Substitutions in a minibinder against a bacterial heme-binding protein

The target is a bacterial heme-binding protein, or possibly one domain of it, with this sequence: MTEQKPLTRPAAKLTHAGALVALAAAVARAEEMGVPQNISIVDDGGNLLAFVRMDGAKLLSRETSLSKAISAASHRQPTSRLDPALELKLAIASGGRLTNLEGGFPIIIDGVCVGGIGVGSGKGSEDVDVAKAALAALGAQI

The site spans helices and loops, mixing hydrophobic side chains with polar and charged ones. Facing it is a minibinder of 63 residues, which starts as: VDWDKLTLDEAIGVVAELASNPELHEPVMDLVFYFIRQIPNFENASDKEKVEVLRKAYEEATQ

A model of the two together, with the target as the first chain:
């Protein structure tokens, strides 16, 4: 009898409790820095688990925080700057769904990508700093 | 800038120059994403509609 691949597998899933821990840590770091942020946390399928718009955060960065989280979870890599013309071409081609703007990180726990975080409203380095604080709170890969 | 005469590639170049300023990069990109989302099925939009999105983002960012 030829062995067949299983039709299902067990998988670690990021819980809403884990998403809220990450969100709280991101908010705390953003408050320390004095830079209000939009923070989106998604699962490994790109489904939103938690979101906050901090008082004073830019409204339009709400959309890009989500895009950063989804992009990072999908590619299992941090979002990063590209040449601006290429960034614009990708934004247009994807209908705004995927982005290379800094501030997106995959949430990788014990070698498994369980989601993504996206932070926006600050400068790229400020967004990255806040995202890393959330990852550290989860014990996730940085 | 005469937006009515620009190709899409030329319009991208105009906005990319603005986005190369570190102070304007994320604000400009936020506006681009915002205006893209105002057009249903944007992937199917004409080049003229795409240029219009870029024009709106540029003009709003430079106010």
């Amino acid at each position: 009898m030829t062995e067949q691949k299983p039709l299902t597998r067990p998988a670690a899933k990021l819980t809403h409790a884990g998403a809220l821990v990450a969100l709280a840590a991101a908010v705390a770091r953003a408050e320390e820095m004095g830079v209000p942020q939009n923070i989106s946390i998604v699962d490994d399928g790109g489904n939103l688990l938690a979101f906050v718009r901090m008082d004073g955060a830019k409204l339009l960065s709400r959309e890009t925080s989500l895009s950063k989280a989804i992009s990072a979870a999908s590619h299992r890599q941090p979002t990063s700057r590209l040449d601006p013309a290429l960034e614009l071409k990708l934004a247009i081609a994807s209908g705004g769904r995927l982005t290379n703007l800094e501030g997106g990180f995959p949430i990788i726990i014990d070698g498994v990508c369980v989601g993504g975080i996206g932070v926006g409203s600050g400068k790229g380095s400020e967004d990255v700093d806040v995202a890393k604080a959330a990852l550290a709170a989860l014990g996730a890969q940085i | 800038v005469d937006w009515d005469k620009l190709t899409l590639d030329e319009a991208i170049g105009v906005v990319a120059e603005l986005a190369s300023n570190p102070e304007l990069h994320e604000p400009v990109m936020d506006l681009v994403f915002y205006f893209i989302r105002q057009i249903p099925n944007f992937e199917n939009a004409s080049d003229k509609e795409k240029v219009e999105v870029l024009r709106k983002a540029y003009e709003e960012a430079t106010q």

Binder helices 1 and 3 meet the target around Leu88 and Ile92, while helix 2 reaches across to target Leu60, Thr64 and Leu101. All structures and binding changes here come from computation on predicted interfaces, not from measurement. Each step makes substitutions in the incumbent, the best binder so far, and is judged against it.

Q: What is the predicted binding consequence of Glu26 to His with Tyr34 to Val?

A: Essentially unaltered binding, so the starting design stays. On helix 2, His26 removes a negative charge near target Asp127 and rests against target Leu101. Val34 touches target Leu60 as the tyrosine does. Relieving the apparent repulsion brings no net gain in this pairing.

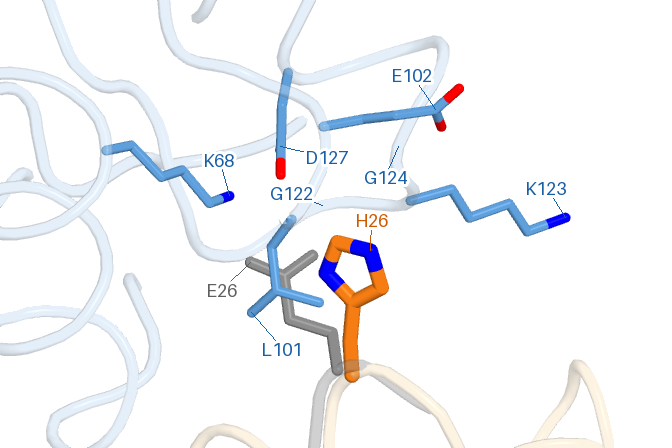
Glu26 to His near target Leu101 and Asp127, with the old side chain gray, the new one orange and target residues blue. In every panel, a dashed line is a polar contact in that particular model; the discussion ignores those that don't recur across predictions.

Q: In which direction do Met29 to Phe and Glu43 to Asp push predicted binding?

A: Upward, and this variant becomes the incumbent. Phe29, on helix 2, meets the same target residues as methionine: Glu87, Leu88 and Leu101. In the binder's loop, Asp43 preserves the salt bridge to target Arg97. A rigid ring may fill the space between the leucines better, though neither substitution is tested alone.

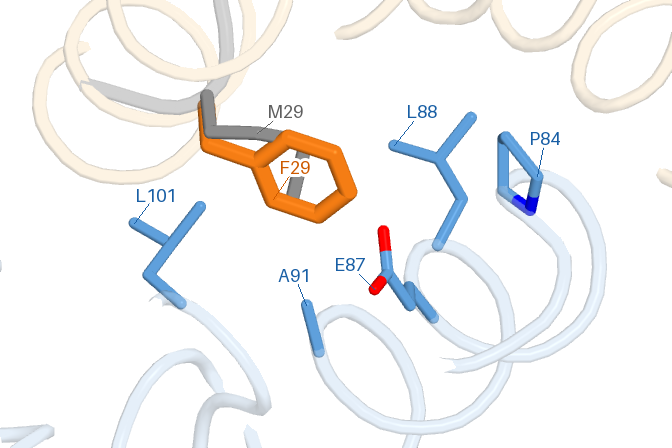
Met29 to Phe among target Glu87, Leu88 and Leu101.

Q: Is the variant with Val15 to Ile and Phe33 to Arg expected to bind worse?

A: Yes, worse. Ile15, on helix 1, still touches target Leu88. On helix 2, Arg33 gains hydrogen bonds to target Thr64 and the Gly96 backbone, but gives up the ring's packing against target Ala91 and Thr99. Those bonds may not repay the cost of putting a charge where a ring fits.

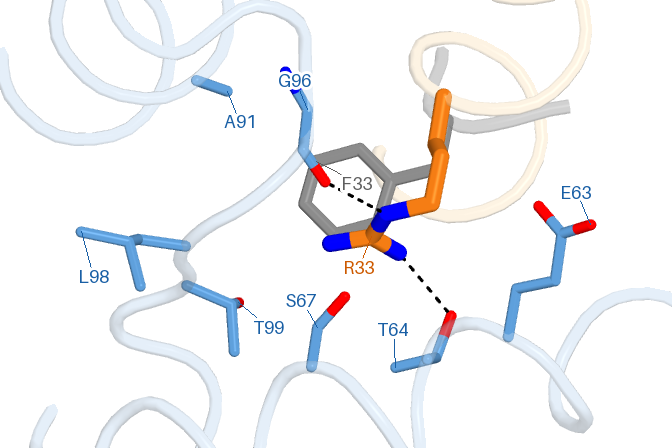
Phe33 to Arg among target Thr64, Ala91, Gly96 and Thr99.

Q: Are Ser20 to Ile and Asp30 to Val tolerated without loss of predicted affinity?

A: Yes, with little change, and the incumbent stays. Either residue at position 20 of helix 1 only grazes target Pro84. Val30, on helix 2, keeps contact with target Leu60 but loses aspartate's hydrogen bonds to target Ser61 and Thr64, which seem dispensable here.

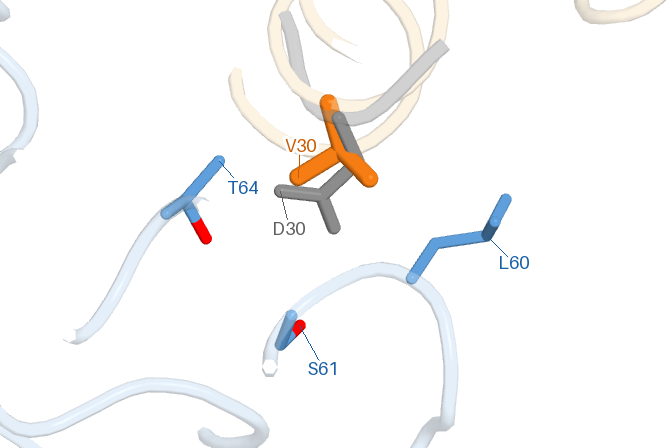
Asp30 to Val beside target Leu60, Ser61 and Thr64.

Q: True or false: Phe29 to Met with Leu54 to Tyr strengthens predicted binding.

A: False; it gets weaker. Met29 keeps the ring's partners. On helix 3, Tyr54 retains leucine's contact with target Ile92 and reaches target Leu88, bonding to its backbone. These added contacts do not explain the decline, which could reflect losing the Phe29 ring, crowding by tyrosine, or both.

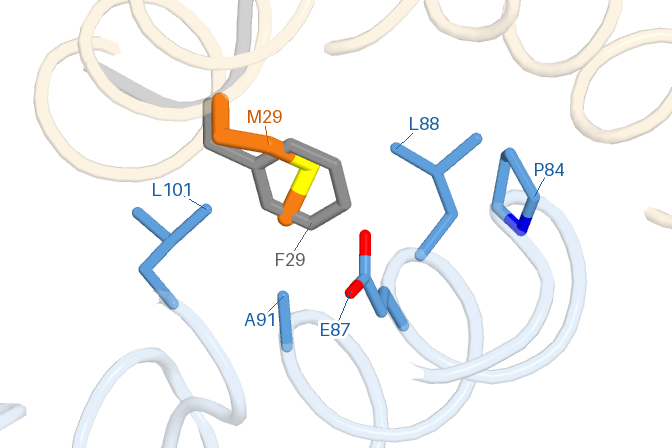
Phe29 to Met among target Glu87, Leu88 and Leu101.

Q: How would you summarise the modelled effect of Glu26 to Tyr with Phe29 to Tyr?

A: Reduced binding. In the incumbent, Glu26 forms a salt bridge with target Lys68, which Tyr26 trades for a hydrogen bond to the target Glu102 backbone. Tyr29 keeps its packing and bonds to the target Glu87 backbone. Burying its hydroxyl beside leucines may cost more than that bond returns.

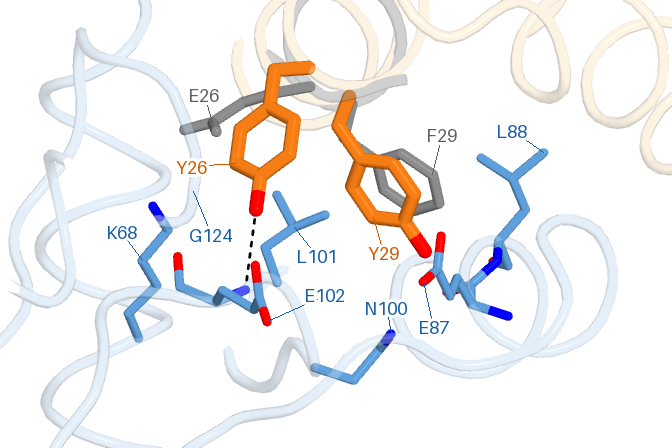
Phe29 to Tyr and Glu26 to Tyr near target Lys68, Glu87 and Glu102.

Q: Which way do Tyr34 to Leu and Leu54 to Tyr move computed binding?

A: Sharply downward. Leu34 still lies against target Leu60, and Tyr54 again adds target Leu88 to its Ile92 contact. Both variants carrying Tyr54 fare worse, suggesting that a bulky polar ring suits this spot poorly, although Leu34 may share the blame.

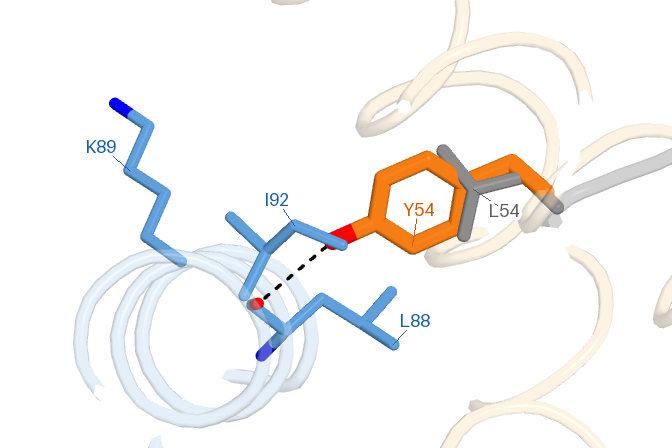
Leu54 to Tyr beside target Leu88, Lys89 and Ile92.

Q: Should we expect Glu26 to Asp with Asp43 to Glu to weaken binding?

A: No, predicted binding is about equal, and neither is kept. The shorter Asp26 stays on target Leu101, losing both the attraction to target Lys68 and the repulsion from Asp127, which may cancel. Glu43 loses the bridge to target Arg97, hinting that it contributes little.

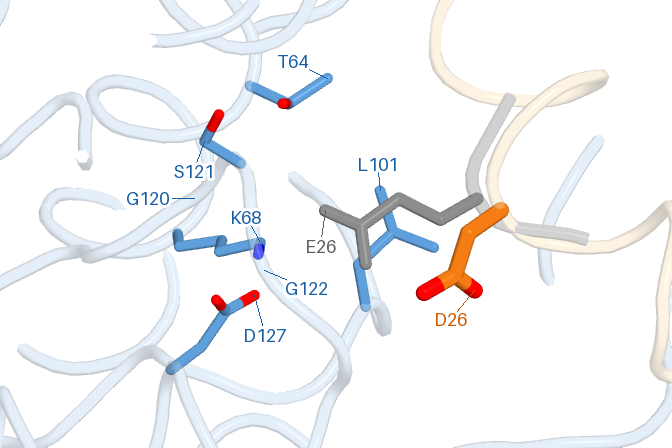
Glu26 to Asp near target Lys68, Leu101 and Asp127.

Q: Can the binder take Ala16 to Glu and Tyr34 to Arg without losing modelled affinity?

A: No, affinity is lost in the model. Ala16, on helix 1, sits against target Pro84 and Ala85; glutamate leaves them for Leu88, and binder His25 loses hold of target Arg81. Arg34 still touches target Leu60. A long, charged residue may not fit where alanine lets the helices approach closely.

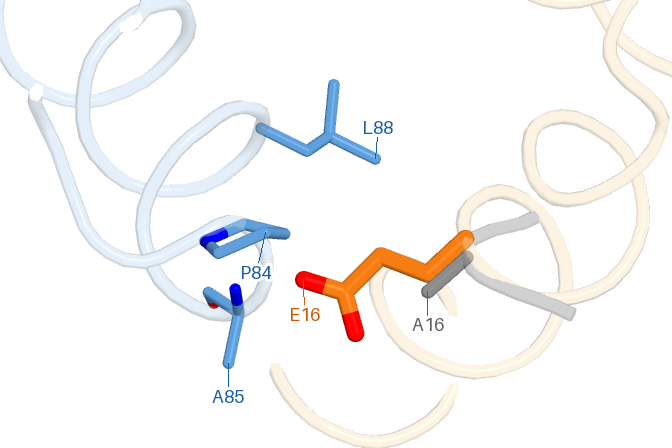
Ala16 to Glu beside target Pro84, Ala85 and Leu88.

Q: True or false: Phe33 to Tyr with Ile36 to Val improves computed binding.

A: False; it is essentially unchanged, and the incumbent stands. Tyr33 keeps most of the ring's packing, loses target Ser67 and adds a hydrogen bond to target Thr99. Val36, on helix 2, touches target Gly95 just as isoleucine does. Both conservative changes appear to be accommodated.

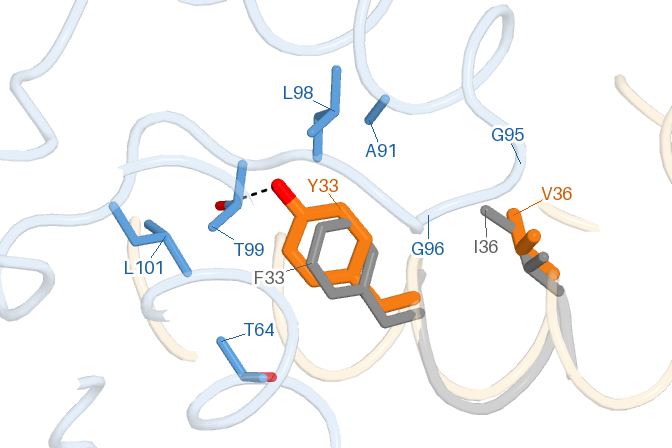
Phe33 to Tyr and Ile36 to Val near target Ala91, Gly95 and Thr99.

Q: What, in brief, is predicted for Glu26 to Tyr with Arg37 to Lys?

A: Much the same binding, so neither is retained. Tyr26 again swaps target Lys68 for the Glu102 backbone. Lys37, on helix 2, touches target Glu63 but lacks arginine's salt bridge to it and bonds to the target Gly95 and Gly96 backbones. Tolerance of Tyr26 here casts suspicion on Tyr29 in the earlier pairing.

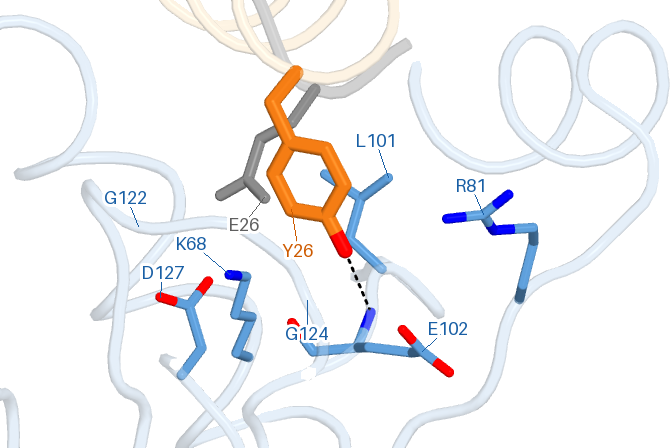
Glu26 to Tyr near target Lys68, Glu102 and Gly124.

Q: In which direction do Val32 to Met and Phe42 to Arg push modelled binding?

A: Downward. Met32, on helix 2, turns a glancing contact into packing against target Leu88 and Ile92. In the loop, Arg42 bonds to the target Gly95 backbone, but loses phenylalanine's contact with Ile92 and brings a positive charge near target Arg97. Lost hydrophobic cover and repulsion are plausible causes.

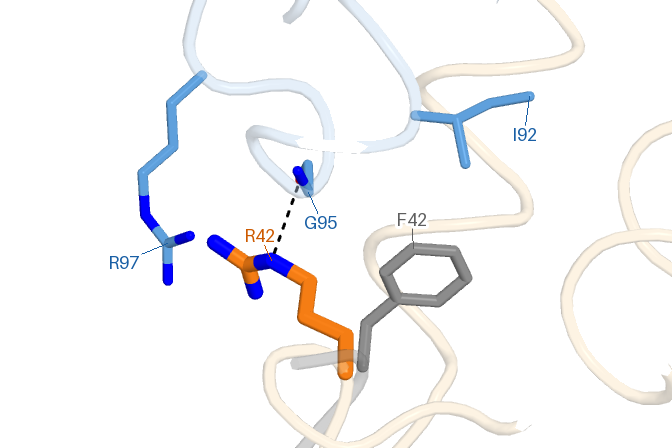
Phe42 to Arg beside target Ile92, Gly95 and Arg97.

Q: Is the variant with Asp30 to Asn and Asp43 to Gln predicted to bind worse?

A: No, about equally, and the incumbent remains. Asn30 keeps the hydrogen bond to target Thr64 while letting go of Leu60 and Ser61. Neutral Gln43 cannot form the salt bridge with target Arg97, which again looks expendable.

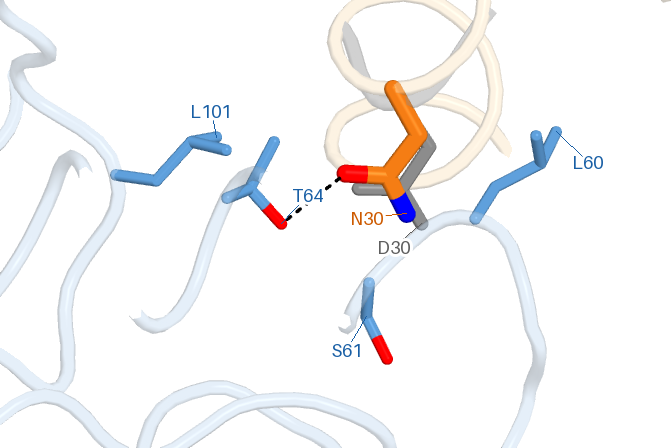
Asp30 to Asn beside target Leu60, Ser61 and Thr64.

Q: Are Asp30 to Glu and Phe33 to Tyr tolerated without loss of computed affinity?

A: Yes, and it even improves, giving a new incumbent. The longer Glu30 keeps the bond to target Thr64 and shifts its packing from target Leu60 to Thr64 and Leu101. Tyr33 bonds to target Thr99 and also reaches Leu101. Since Tyr33 brings no gain alongside Val36, the benefit may lie in glutamate's reach or in the combination.

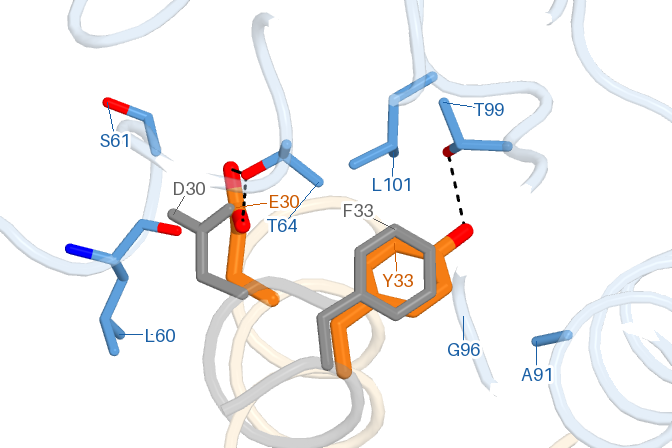
Phe33 to Tyr and Asp30 to Glu near target Thr64, Thr99 and Leu101.

Q: True or false: Leu8 to Ala with Tyr34 to Phe tightens predicted binding.

A: False; it hardly moves, and neither is adopted. On helix 1, Ala8 gives up only a faint touch on target Ile92. Phe34 keeps the contact with target Leu60, a nonpolar partner that presumably has no use for tyrosine's hydroxyl.

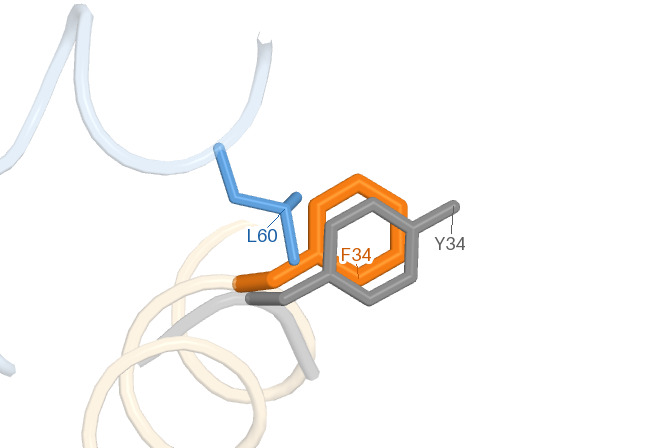
Tyr34 to Phe beside target Leu60.

Q: What is the computed consequence of Glu26 to Asp with Arg55 to Glu?

A: Enhanced binding, and both enter the incumbent. Glu26 has by now lost its bridge to target Lys68. Asp26 keeps target Leu101, escapes Asp127 and pairs with target Arg81, a bridge absent from its earlier appearance. That may explain the gain, but position 55 on helix 3 could act indirectly, although neither residue there makes a lasting target contact.

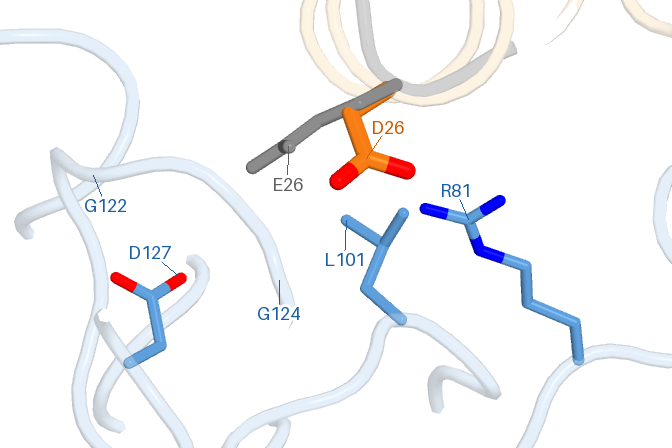
Glu26 to Asp near target Arg81, Leu101 and Asp127.

Q: Which way do Leu31 to Ile and Lys50 to Glu send predicted binding?

A: Steeply downward. In the incumbent, Leu31 on helix 2 only brushes target Leu60, while Lys50 on helix 3 lies against target Ile92. Glutamate shortens that side chain and reverses its charge, which might disrupt the contact. The variant cannot be placed reliably on the target, so the cause remains uncertain.

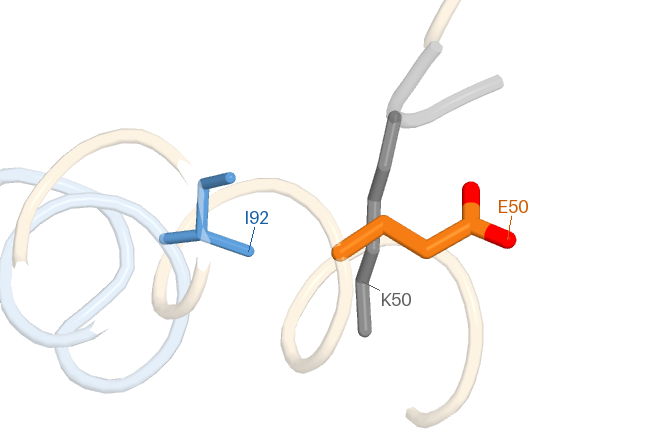
Lys50 to Glu beside target Ile92, with the variant laid onto the earlier design's pose.

Q: Is the variant with Asp26 to Met and Phe42 to Val expected to bind worse?

A: Yes, far worse. Met26 keeps target Leu101 but forfeits the Arg81 bridge, and the small Val42 keeps target Gly95 but no longer reaches Ile92. Binder Glu30 also loses target Thr64 and Leu101. Either substitution may contribute, though both replacements of Phe42 now accompany a decline.

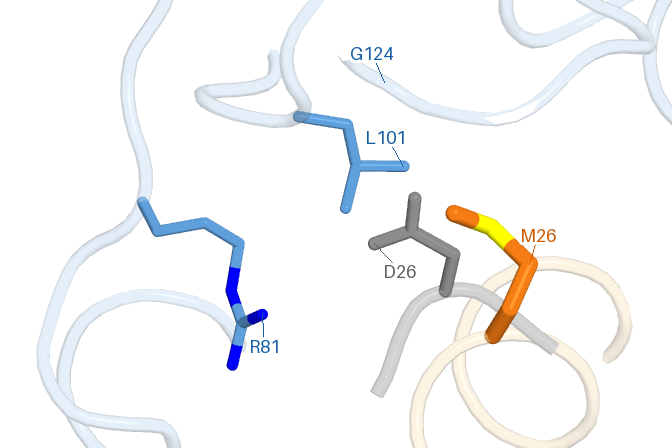
Asp26 to Met near target Arg81, Leu101 and Gly124.

Q: Can Ile12 to Met and Asp30's successor, Glu30, to Asn be made without losing predicted affinity?

A: No, the predicted loss is large. On helix 1, Ile12 spans target Ala85, Leu88, Lys89 and Ile92; methionine keeps only Leu88 and Ile92, and binder Lys50 and Leu54 come away from Ile92. Asn30 still bonds to target Thor64 but loses glutamate's packing. Asparagine is tolerated in an earlier step, so losing the branched isoleucine may matter beyond giving up Glu30.

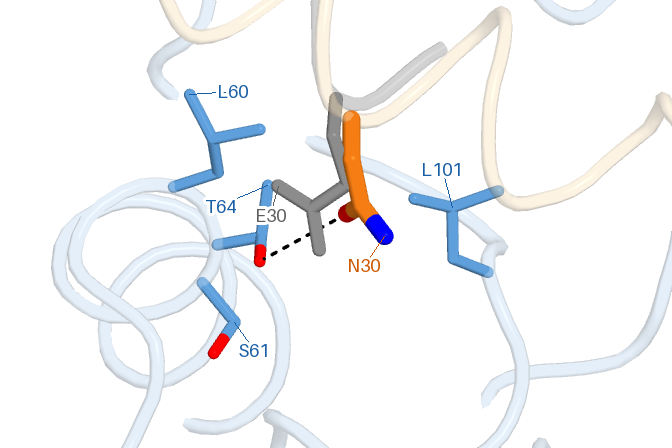
Glu30 to Asn beside target Leu60, Ser61, Thr64 and Leu101.

The best design overall carries Glu26 to Asp, Met29 to Phe, Asp30 to Glu, Phe33 to Tyr, Glu43 to Asp and Arg55 to Glu. It has a confidently modelled interface and is predicted to bind far better than the start. Its sequence is: VDWDKLTLDEAIGVVAELASNPELHDPVFELVYYFIRQIPNFDNASDKEKVEVLEKAYEEATQ

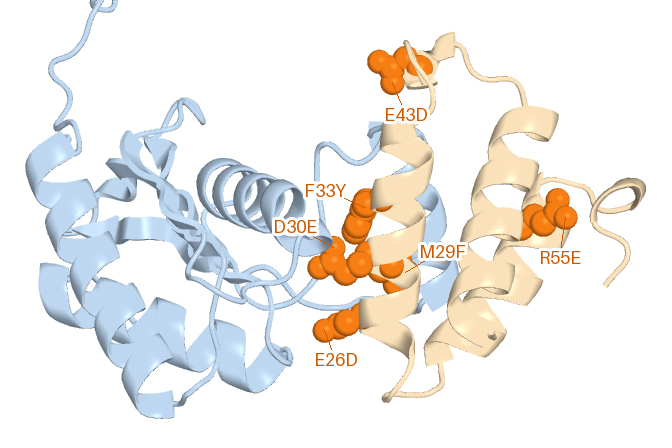
The whole final complex, with the target pale blue, the binder pale orange and side chains that differ from the start as orange spheres.

What this target wants must be inferred from paired substitutions. The predictions favor hydrophobic cover over target Leu88 and Ile92, supplied by the binder's branched Ile12, aromatic Phe29 and Phe42, aliphatic Leu54 and the long chain of Lys50, with a small Ala16 against target Pro84 and Ala85. Along binder helix 2, they favor an aromatic ring at 33, a glutamate at 30 that reaches target Thr64 and Leu101, and an aspartate at 26 where it can pair with target Arg81.

Binder positions 8, 20, 36, 37 and 43 appear more forgiving, as does 34 toward valine or phenylalanine. The predictions argue against charge at binder positions 16, 33 and 42, tyrosine at 29 or 54, methionine at 12, a small residue at 42 and, less certainly, an acid at 50. Above all, they favor keeping well-fitted packing over trading it for an extra hydrogen bond.